The target is the bacterial DNA starvation/stationary phase protection protein.

Target sequence: MAKQNTTREAVAGKLARALADSYALYMKTHGFHWNVVGPDFQPLHEEFEKQYRELWEAVDEIAERIRALGVFAPGSFADLLELTSISEERGVPVPEEMLRQLVADHEKTLASLREARKTAEAAGDDATVNLMDDRLTVHEKTAWMLRSLLERPAGDGHVAKSVRDQLQAGGGNRPRRAVG

Starting minibinder sequence: MSEESRETIREIRSLEVQVEEARAELARAQAAGGSREAKRAAKDAGFETEFLERYLKLLKSLLSYLLRREAQ

Predicted starting complex, target first:
């Protein structure tokens, strides 16, 4: 019984880091939705809304899993800030920079989710592994969509020219499909 | 029509093919039965279809904006 409690606490600790990253990402995406301006405003405004609404639901699912393991979930800004690997954006960057930051932040969140999955798998915690697999899939596809937007030929999209050339080699300017 | 708009149209056409392929894979995965592996495959195909459809809708909104801008 004591060994299972320590194991549950280890899984819950990894979930708490994933929760903090997911919550930081939620707040950042929500803020970008409020403040996005420029020629790409309407499509990004709508897409950021879909993303933060998905994240809002996801943080509750992760927190409920922590509670199911018998551990209190972190529920304060201070605790979440201490746990997250995501840097806050306190300004209003241009849309291209918003996308760059979100791609990097989804990748950081994927890292914390993979650590939680690894710990849960070692513990035989199938419910947490299943939740992590769902979260990993959504974040990977969201990052793919954000990256695809960055790599479009927009006339002033200098940041991804070399990657753009590689994506065009396959007979079209399409998002990369996940081969799984 | 601008080069940006023409490229966006090409992207949309390519994506429409990908959506059709993803929908067919979803239907095959759902028809494969109720095994754990079949249920997981159907869930993954569902996510793929959802995100391709979402990106397609986003590109169509962007195209609409580009065409309005070019008409001004």
């Amino acid at each position: 019984m004591a060994k299972q409690n320590t194991t549950r606490e280890a899984v819950a600790g990894k979930l708490a880091r994933a929760l903090a990253d997911s919550y930081a990402l939620y707040m950042k995406t929500h803020g970008f939705h409020w403040n996005v301006v420029g020629p790409d405003f309407q499509p990004l405004h709508e897409e950021f809304e879909k993303q933060y609404r998905e994240l809002w639901e996801a943080v509750d699912e992760i927190a409920e899993r922590i509670r199911a393991l018998g551990v209190f979930a972190p529920g304060s800004f201070a605790d979440l800030l201490e746990l997250t690997s995501i840097s806050e954006e306190r300004g209003v960057p241009v849309p291209e920079e918003m996308l760059r930051q979100l791609v990097a932040d989804h990748e950081k969140t994927l890292a914390s989710l993979r650590e939680a999955r690894k710990t849960a798998e070692a513990a035989g915690d199938d419910a947490t592994v299943n939740l992590m697999d769902d979260r990993l899939t959504v974040h990977e596809k969201t990052a793919w969509m954000l990256r695809s937007l960055l790599e479009r030929p927009a006339g002033d999209g200098h940041v991804a020219k070399s990657v753009r050339d590689q994506l065009q080699a396959g007979g079209g300017n399409r998002p990369r499909r996940a081969v799984g | 029509m601008s080069e940006e708009s023409r490229e966006t149209i090409r992207e949309i056409r390519s994506l429409e093919v990908q959506v059709e392929e993803a929908r067919a894979e979803l239907a095959r995965a759902q028809a494969a039965g109720g095994s754990r592996e079949a249920k997981r495959a159907a869930k993954d195909a569902g996510f793929e279809t959802e995100f391709l459809e979402r990106y397609l809708k986003l590109l169509k909104s962007l195209l609409s904006y580009l065409l309005r801008r070019e008409a001004q």

Every structure and binding outcome here is computed rather than measured.

## Mutant 1: position 11

Binder glutamate 11 to lysine: probable impairment, and a large one, relative to the starting design, which is the first reference. Glu11, on helix 1, forms a salt bridge with target Arg152, whereas the lysine mutant cannot be placed reliably on the target. The likely cause is that an attractive pair becomes a repulsive one.

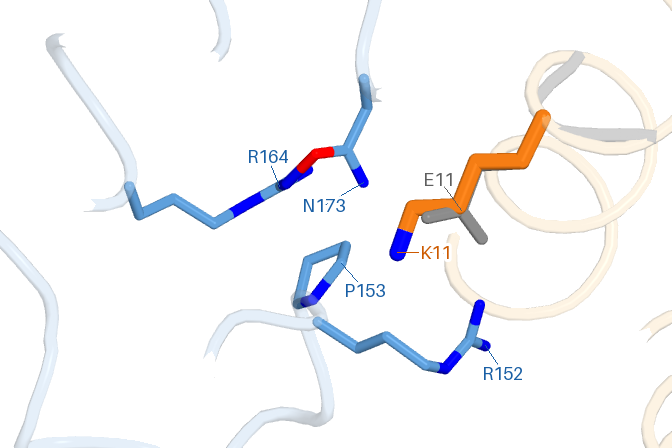
Glutamate 11 to lysine is overlaid on the reference pose near target Arg152 and Pro153, with the old side chain gray, the new one orange and target residues blue. The close-ups each come from a single predicted structure, whose polar contacts are dashed; the text follows the consensus of the predictions, so the two can differ.

## Mutant 2: position 14

Serine 14 to glycine is predicted to leave binding essentially unchanged. Neither residue keeps a contact with the target, so the serine hydroxyl on helix 1 appears dispensable.

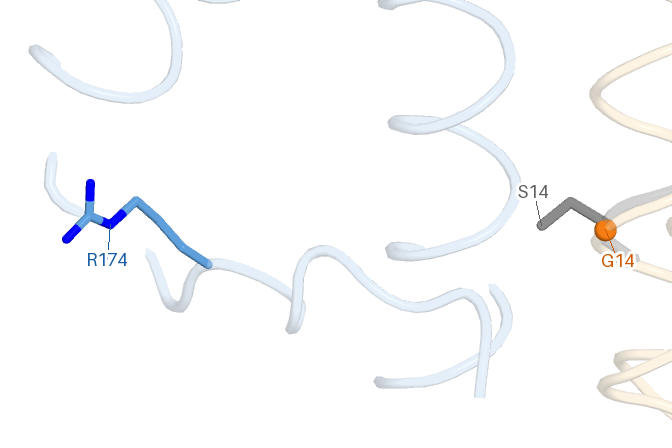
Serine 14 to glycine is shown with target Arg174.

## Mutant 3: position 14

Against the target, the serine 14 to glutamate mutant is predicted to perform on par with the reference. The added carboxylate finds no lasting partner, and the loss of binder Tyr65's packing against target Pro39 has no evident cost. Ser14 stays.

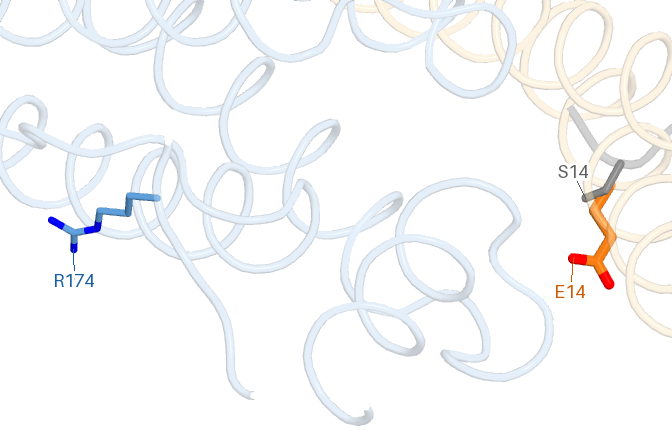
Serine 14 to glutamate is shown with target Arg174.

## Mutant 4: position 7

If glutamate 7 is changed to tryptophan, binding is expected to stay flat. Glu7 touches only target Pro153, while the indole also reaches Ser148, Glu151 and Arg152. Binder Glu3 and Phe51 gain packing too, but binder Thr8 and Glu11 lose their polar bonds to target Arg152, and binder Arg54 leaves target Met145. Gains and losses plausibly cancel, and the substitution is not kept.

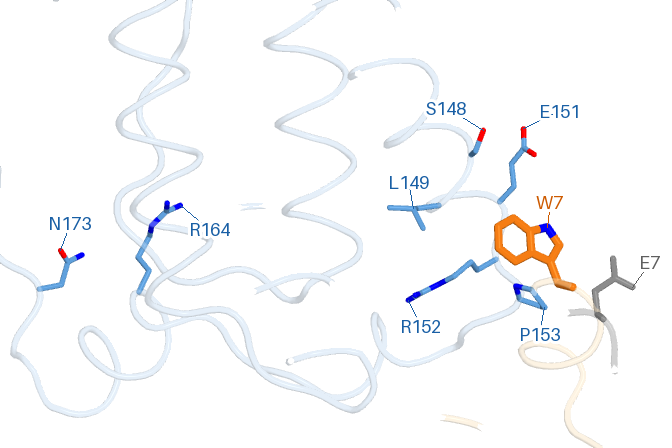
Glutamate 7 to tryptophan is shown with target Ser148, Glu151, Arg152 and Pro153.

## Mutant 5: positions 11, 51 and 58

Glutamate 11 to lysine, phenylalanine 51 to leucine and leucine 58 to lysine: probable severe impairment. No dependable binding pose emerges. On helix 2 of the reference, Phe51 lies against target Lys141, Thr142 and Met145, and Leu58 against target Pro43, Glu47 and Leu149. Lys11 alone is similarly damaging, so the other two substitutions cannot be judged.

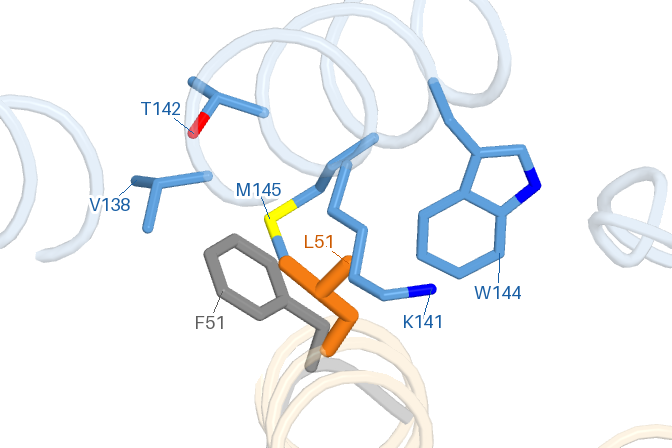
Phenylalanine 51 to leucine is overlaid on the reference pose with target Lys141, Thr142 and Met145.

## Mutant 6: position 40

Arginine 40 to histidine weakens predicted binding. Arg40, on helix 2, forms a salt bridge with target Asp134, whereas the shorter, mostly neutral histidine holds no contact. The binder shifts, with Leu58 leaving target Pro43 and Tyr65 leaving target Pro39, which suggests that the bridge helps position the whole helix.

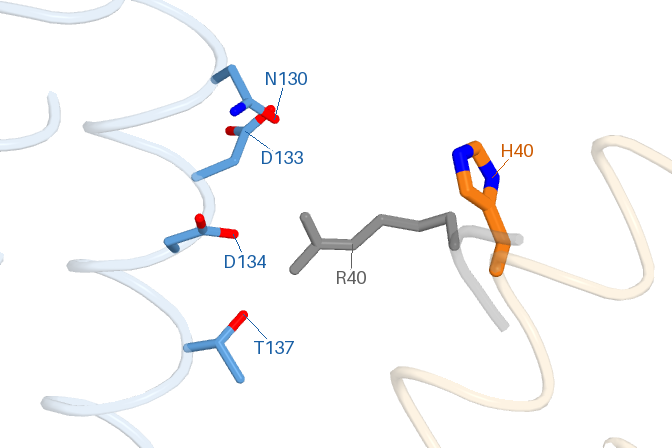
Arginine 40 to histidine is shown with target Asn130, Asp133, Asp134 and Thr137.

## Mutant 7: position 58

The leucine 58 to isoleucine mutant is predicted to perform better than the reference. Both side chains rest against target Pro43, Glu47 and Leu149, so the contacts do not explain the gain, though branching nearer the backbone may fit this surface more closely. Ile58 enters the reference.

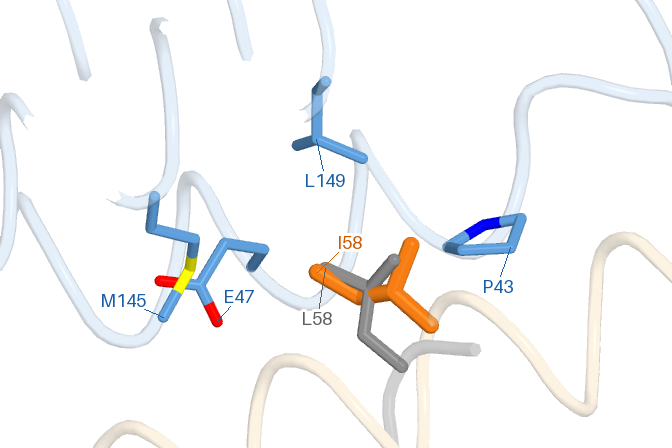
Leucine 58 to isoleucine is shown with target Pro43, Glu47 and Leu149.

## Mutant 8: position 51

If phenylalanine 51 is changed to tyrosine, binding is expected to go down. The ring keeps its packing against target Lys141, Thr142 and Met145 and adds hydrogen bonds to target Glu54 and Thr142. These contacts do not account for the decline. One possibility is that, in this setting, the bonds fail to repay the cost of taking polar groups out of water.

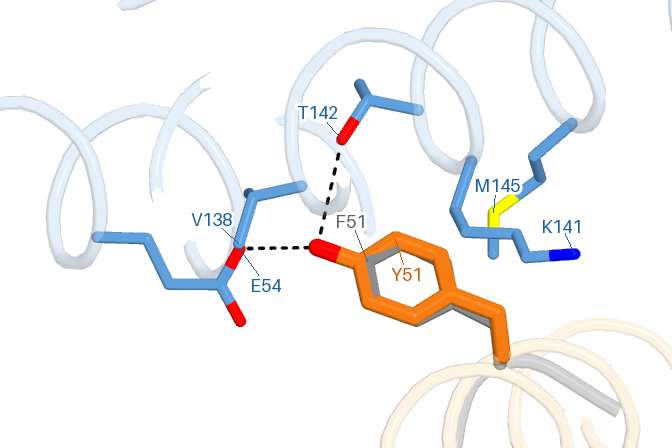
Phenylalanine 51 to tyrosine is shown with target Glu54, Lys141, Thr142 and Met145.

## Mutant 9: position 65

Tyrosine 65 to arginine: probable wash. Near the end of helix 2, Tyr65 leans on target Asp40 in the current reference. Arginine keeps that contact, adds a salt bridge to it and reaches target Pro39, while binder Leu62 also meets Asp40. Competition from water may limit the value of this peripheral charge pair, and Tyr65 remains in the reference.

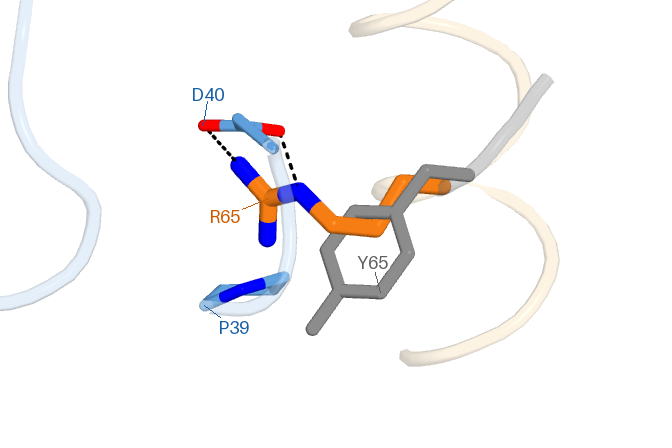
Tyrosine 65 to arginine is shown with target Pro39 and Asp40.

## Mutant 10: position 47

Phenylalanine 47 to valine strengthens predicted binding. On helix 2, valine covers the same target residues as the ring, Thr137, Val138 and Lys141, and binder Asp44 gains a hydrogen bond to target Thr137. The smaller side chain may let the helices settle together while preserving nonpolar contact. Val47 is carried forward with Ile58.

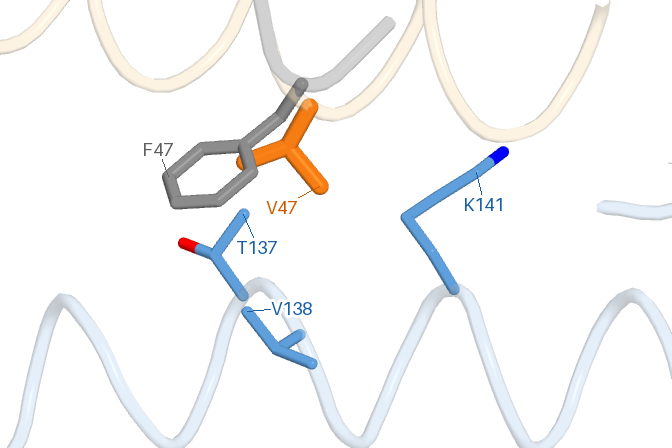
Phenylalanine 47 to valine is shown with target Thr137, Val138 and Lys141.

## Mutant 11: positions 14, 44 and 55

The mutant combining serine 14 to alanine, aspartate 44 to arginine and tyrosine 55 to arginine is predicted to perform far worse than the reference. Its placement on the target is uncertain. In the reference, Ser14 has no stable partner, Asp44 bonds to target Thr137, and Tyr55 spans target Trp144, Met145, Ser148 and Leu149. Putting a charge on that largely nonpolar patch is a plausible cause, but no substitution is isolated.

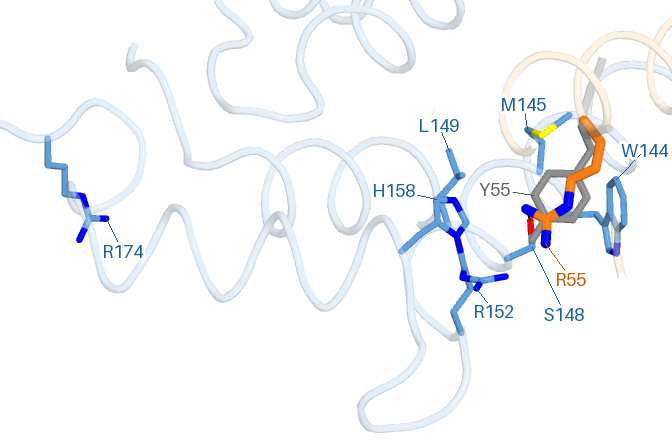
Tyrosine 55 to arginine is shown with target Trp144, Met145, Ser148 and Leu149.

## Mutant 12: position 36

If arginine 36 is changed to aspartate, binding is expected to fall. Neither residue engages the target consistently from this helix 2 position, yet the binder moves. Its Asp44 loses the hydrogen bond to target Thr137, while its Tyr65 gains one to target Asp40. The charge reversal may act at a distance, perhaps by repelling acidic target residues such as Asp126.

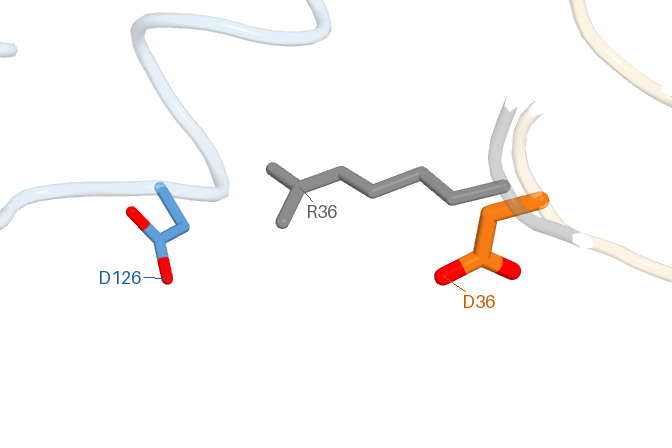
Arginine 36 to aspartate is shown with target Asp126.

## Mutant 13: position 51

Phenylalanine 51 to tyrosine, now alongside Val47: probable wash. Tyrosine again retains the packing against target Lys141, Thr142 and Met145 and bonds to Thr142, this time without a bond to target Glu54. The contrast with mutant 8 suggests that its effect depends on binder position 47, one turn away. The reference keeps Phe51.

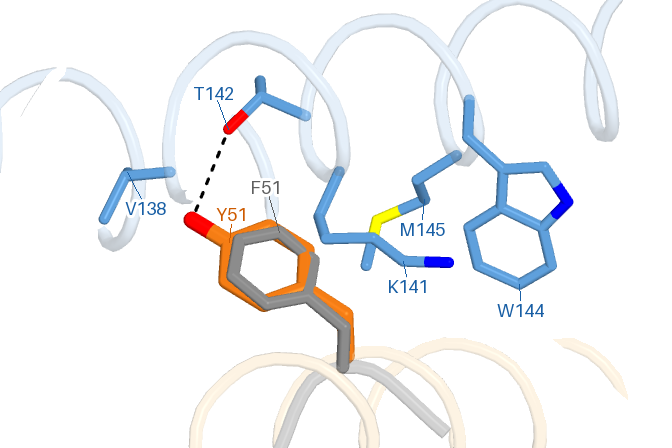
Phenylalanine 51 to tyrosine is shown with target Lys141, Thr142, Trp144 and Met145.

## Mutant 14: position 11

Glutamate 11 to aspartate weakens predicted binding. The charge is preserved, but the salt bridge to target Arg152 disappears, the pose changes and binder Glu7 comes off target Pro153. Aspartate is one methylene shorter, so this position appears to need reach as well as negative charge.

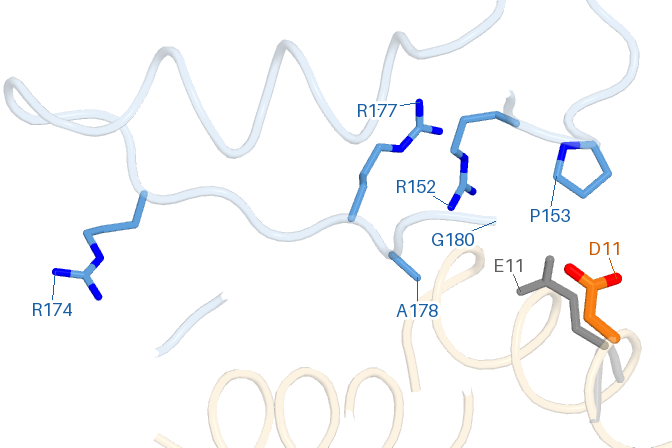
Glutamate 11 to aspartate is shown with target Arg152 and Pro153.

## Mutant 15: positions 22, 51 and 65

The mutant combining alanine 22 to serine, phenylalanine 51 to tyrosine and tyrosine 65 to arginine is predicted to outperform the reference. Position 22, on helix 1, has no persistent target contact before or after. Tyr51 keeps the ring's packing and adds a hydrogen bond to target Thr142. Arg65 replaces packing against target Asp40 with a salt bridge and touches target Pro39, while binder Leu62 gains contact with Asp40.

Neither Tyr51 nor Arg65 helps when tried singly, although Arg65 is tried only on an earlier reference, and Ser22 is never tried alone. The gain therefore belongs to the set, and all three enter the reference.

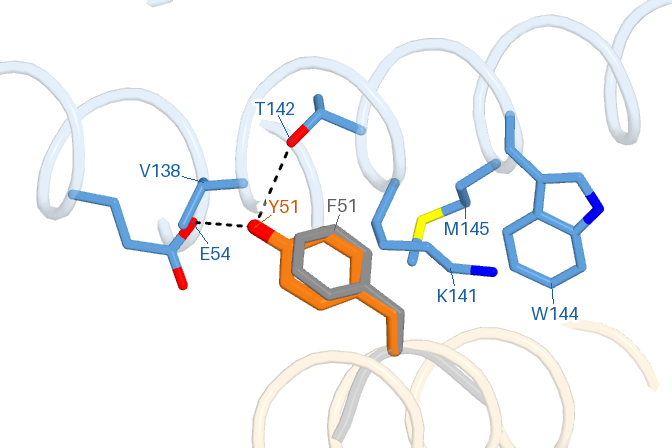
Phenylalanine 51 to tyrosine is shown with target Glu54, Lys141, Thr142 and Met145.

## Mutant 16: position 8

If threonine 8 is changed to valine, binding is expected to drop. Thr8, on helix 1, hydrogen bonds to target Arg152, which valine only grazes. Binder Ser61 also loses target Pro43, and binder Leu62 loses target Asp40. Because threonine and valine are similar in shape, the missing hydroxyl is the likely cause.

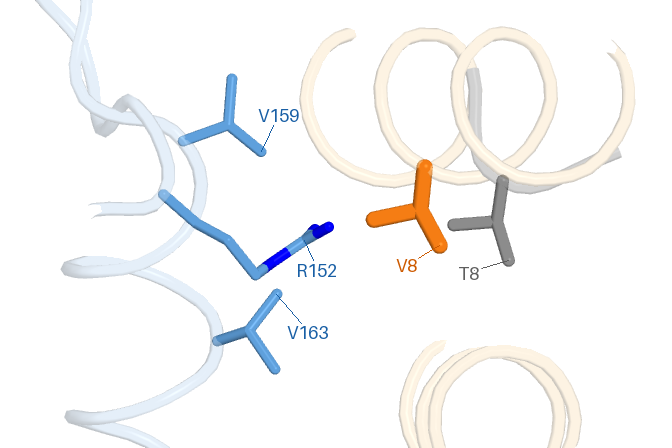
Threonine 8 to valine is shown with target Arg152, Val159 and Val163.

## Mutant 17: position 50

Glutamate 50 to tyrosine: probable large impairment. Neither side chain holds a target contact, but packing changes along helix 2. Binder Val47 loses target Val138, and binder Ile58 and Ser61 lose target Pro43, which binder Leu62 picks up. The effect seems indirect, and the contacts do not readily explain its size.

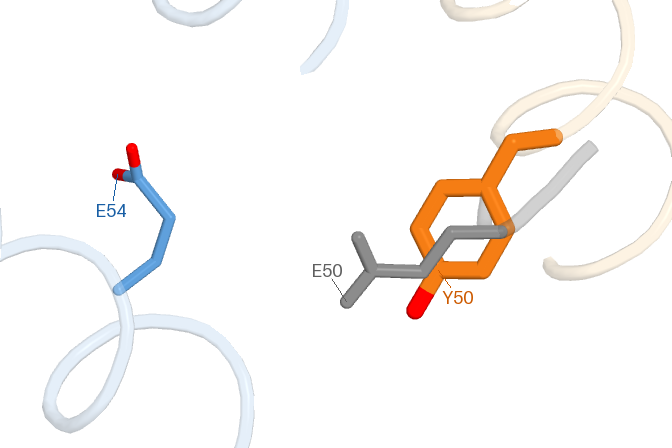
Glutamate 50 to tyrosine is shown with target Glu54.

## The resulting design

Mutant 15 is the best design, with far better predicted binding than the start and a confidently modelled interface. It carries alanine 22 to serine, phenylalanine 47 to valine, phenylalanine 51 to tyrosine, leucine 58 to isoleucine and tyrosine 65 to arginine.

Final sequence: MSEESRETIREIRSLEVQVEESRAELARAQAAGGSREAKRAAKDAGVETEYLERYLKILKSLLSRLLRREAQ

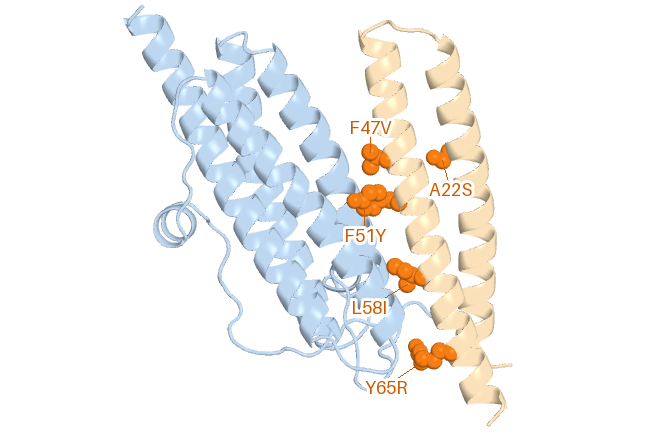
The final complex shows the target in pale blue and the binder in pale orange, with side chains that differ from the start as orange spheres.

## What the target wants

The predictions favor a largely nonpolar stripe on binder helix 2, laid along the target helix from Thr137 to Leu149. Compact valine is preferred to phenylalanine at binder position 47, and isoleucine to leucine at 58, beside target Pro43 and Glu47. Between them, binder Tyr51, Leu52 and Tyr55 cover the surface around target Trp144 and Met145. Tyrosine at 51 is favored only together with Ser22 and Arg65, the latter pairing with target Asp40.

Around this stripe, the predictions favor polar side chains of matching charge and sufficient length. Target Arg152 calls for a hydroxyl at binder position 8 and glutamate at 11, and target Asp134 for arginine at 40. Binder Lys43, Asp44 and Glu48 bond to target Asp134, Thr137 and Lys141 respectively, though none is tested alone.

The predictions argue against shortening or reversing the charge of binder Glu11, removing the Thr8 hydroxyl, putting histidine at 40, or introducing arginines at 44 and 55 together. They also favor keeping binder Arg36 and Glu50 despite their lack of direct contacts, whereas positions 7 and 14 tolerate the single substitutions tried. Added contacts alone do not reliably improve predicted binding, and the favored substitutions preserve the existing polar anchors.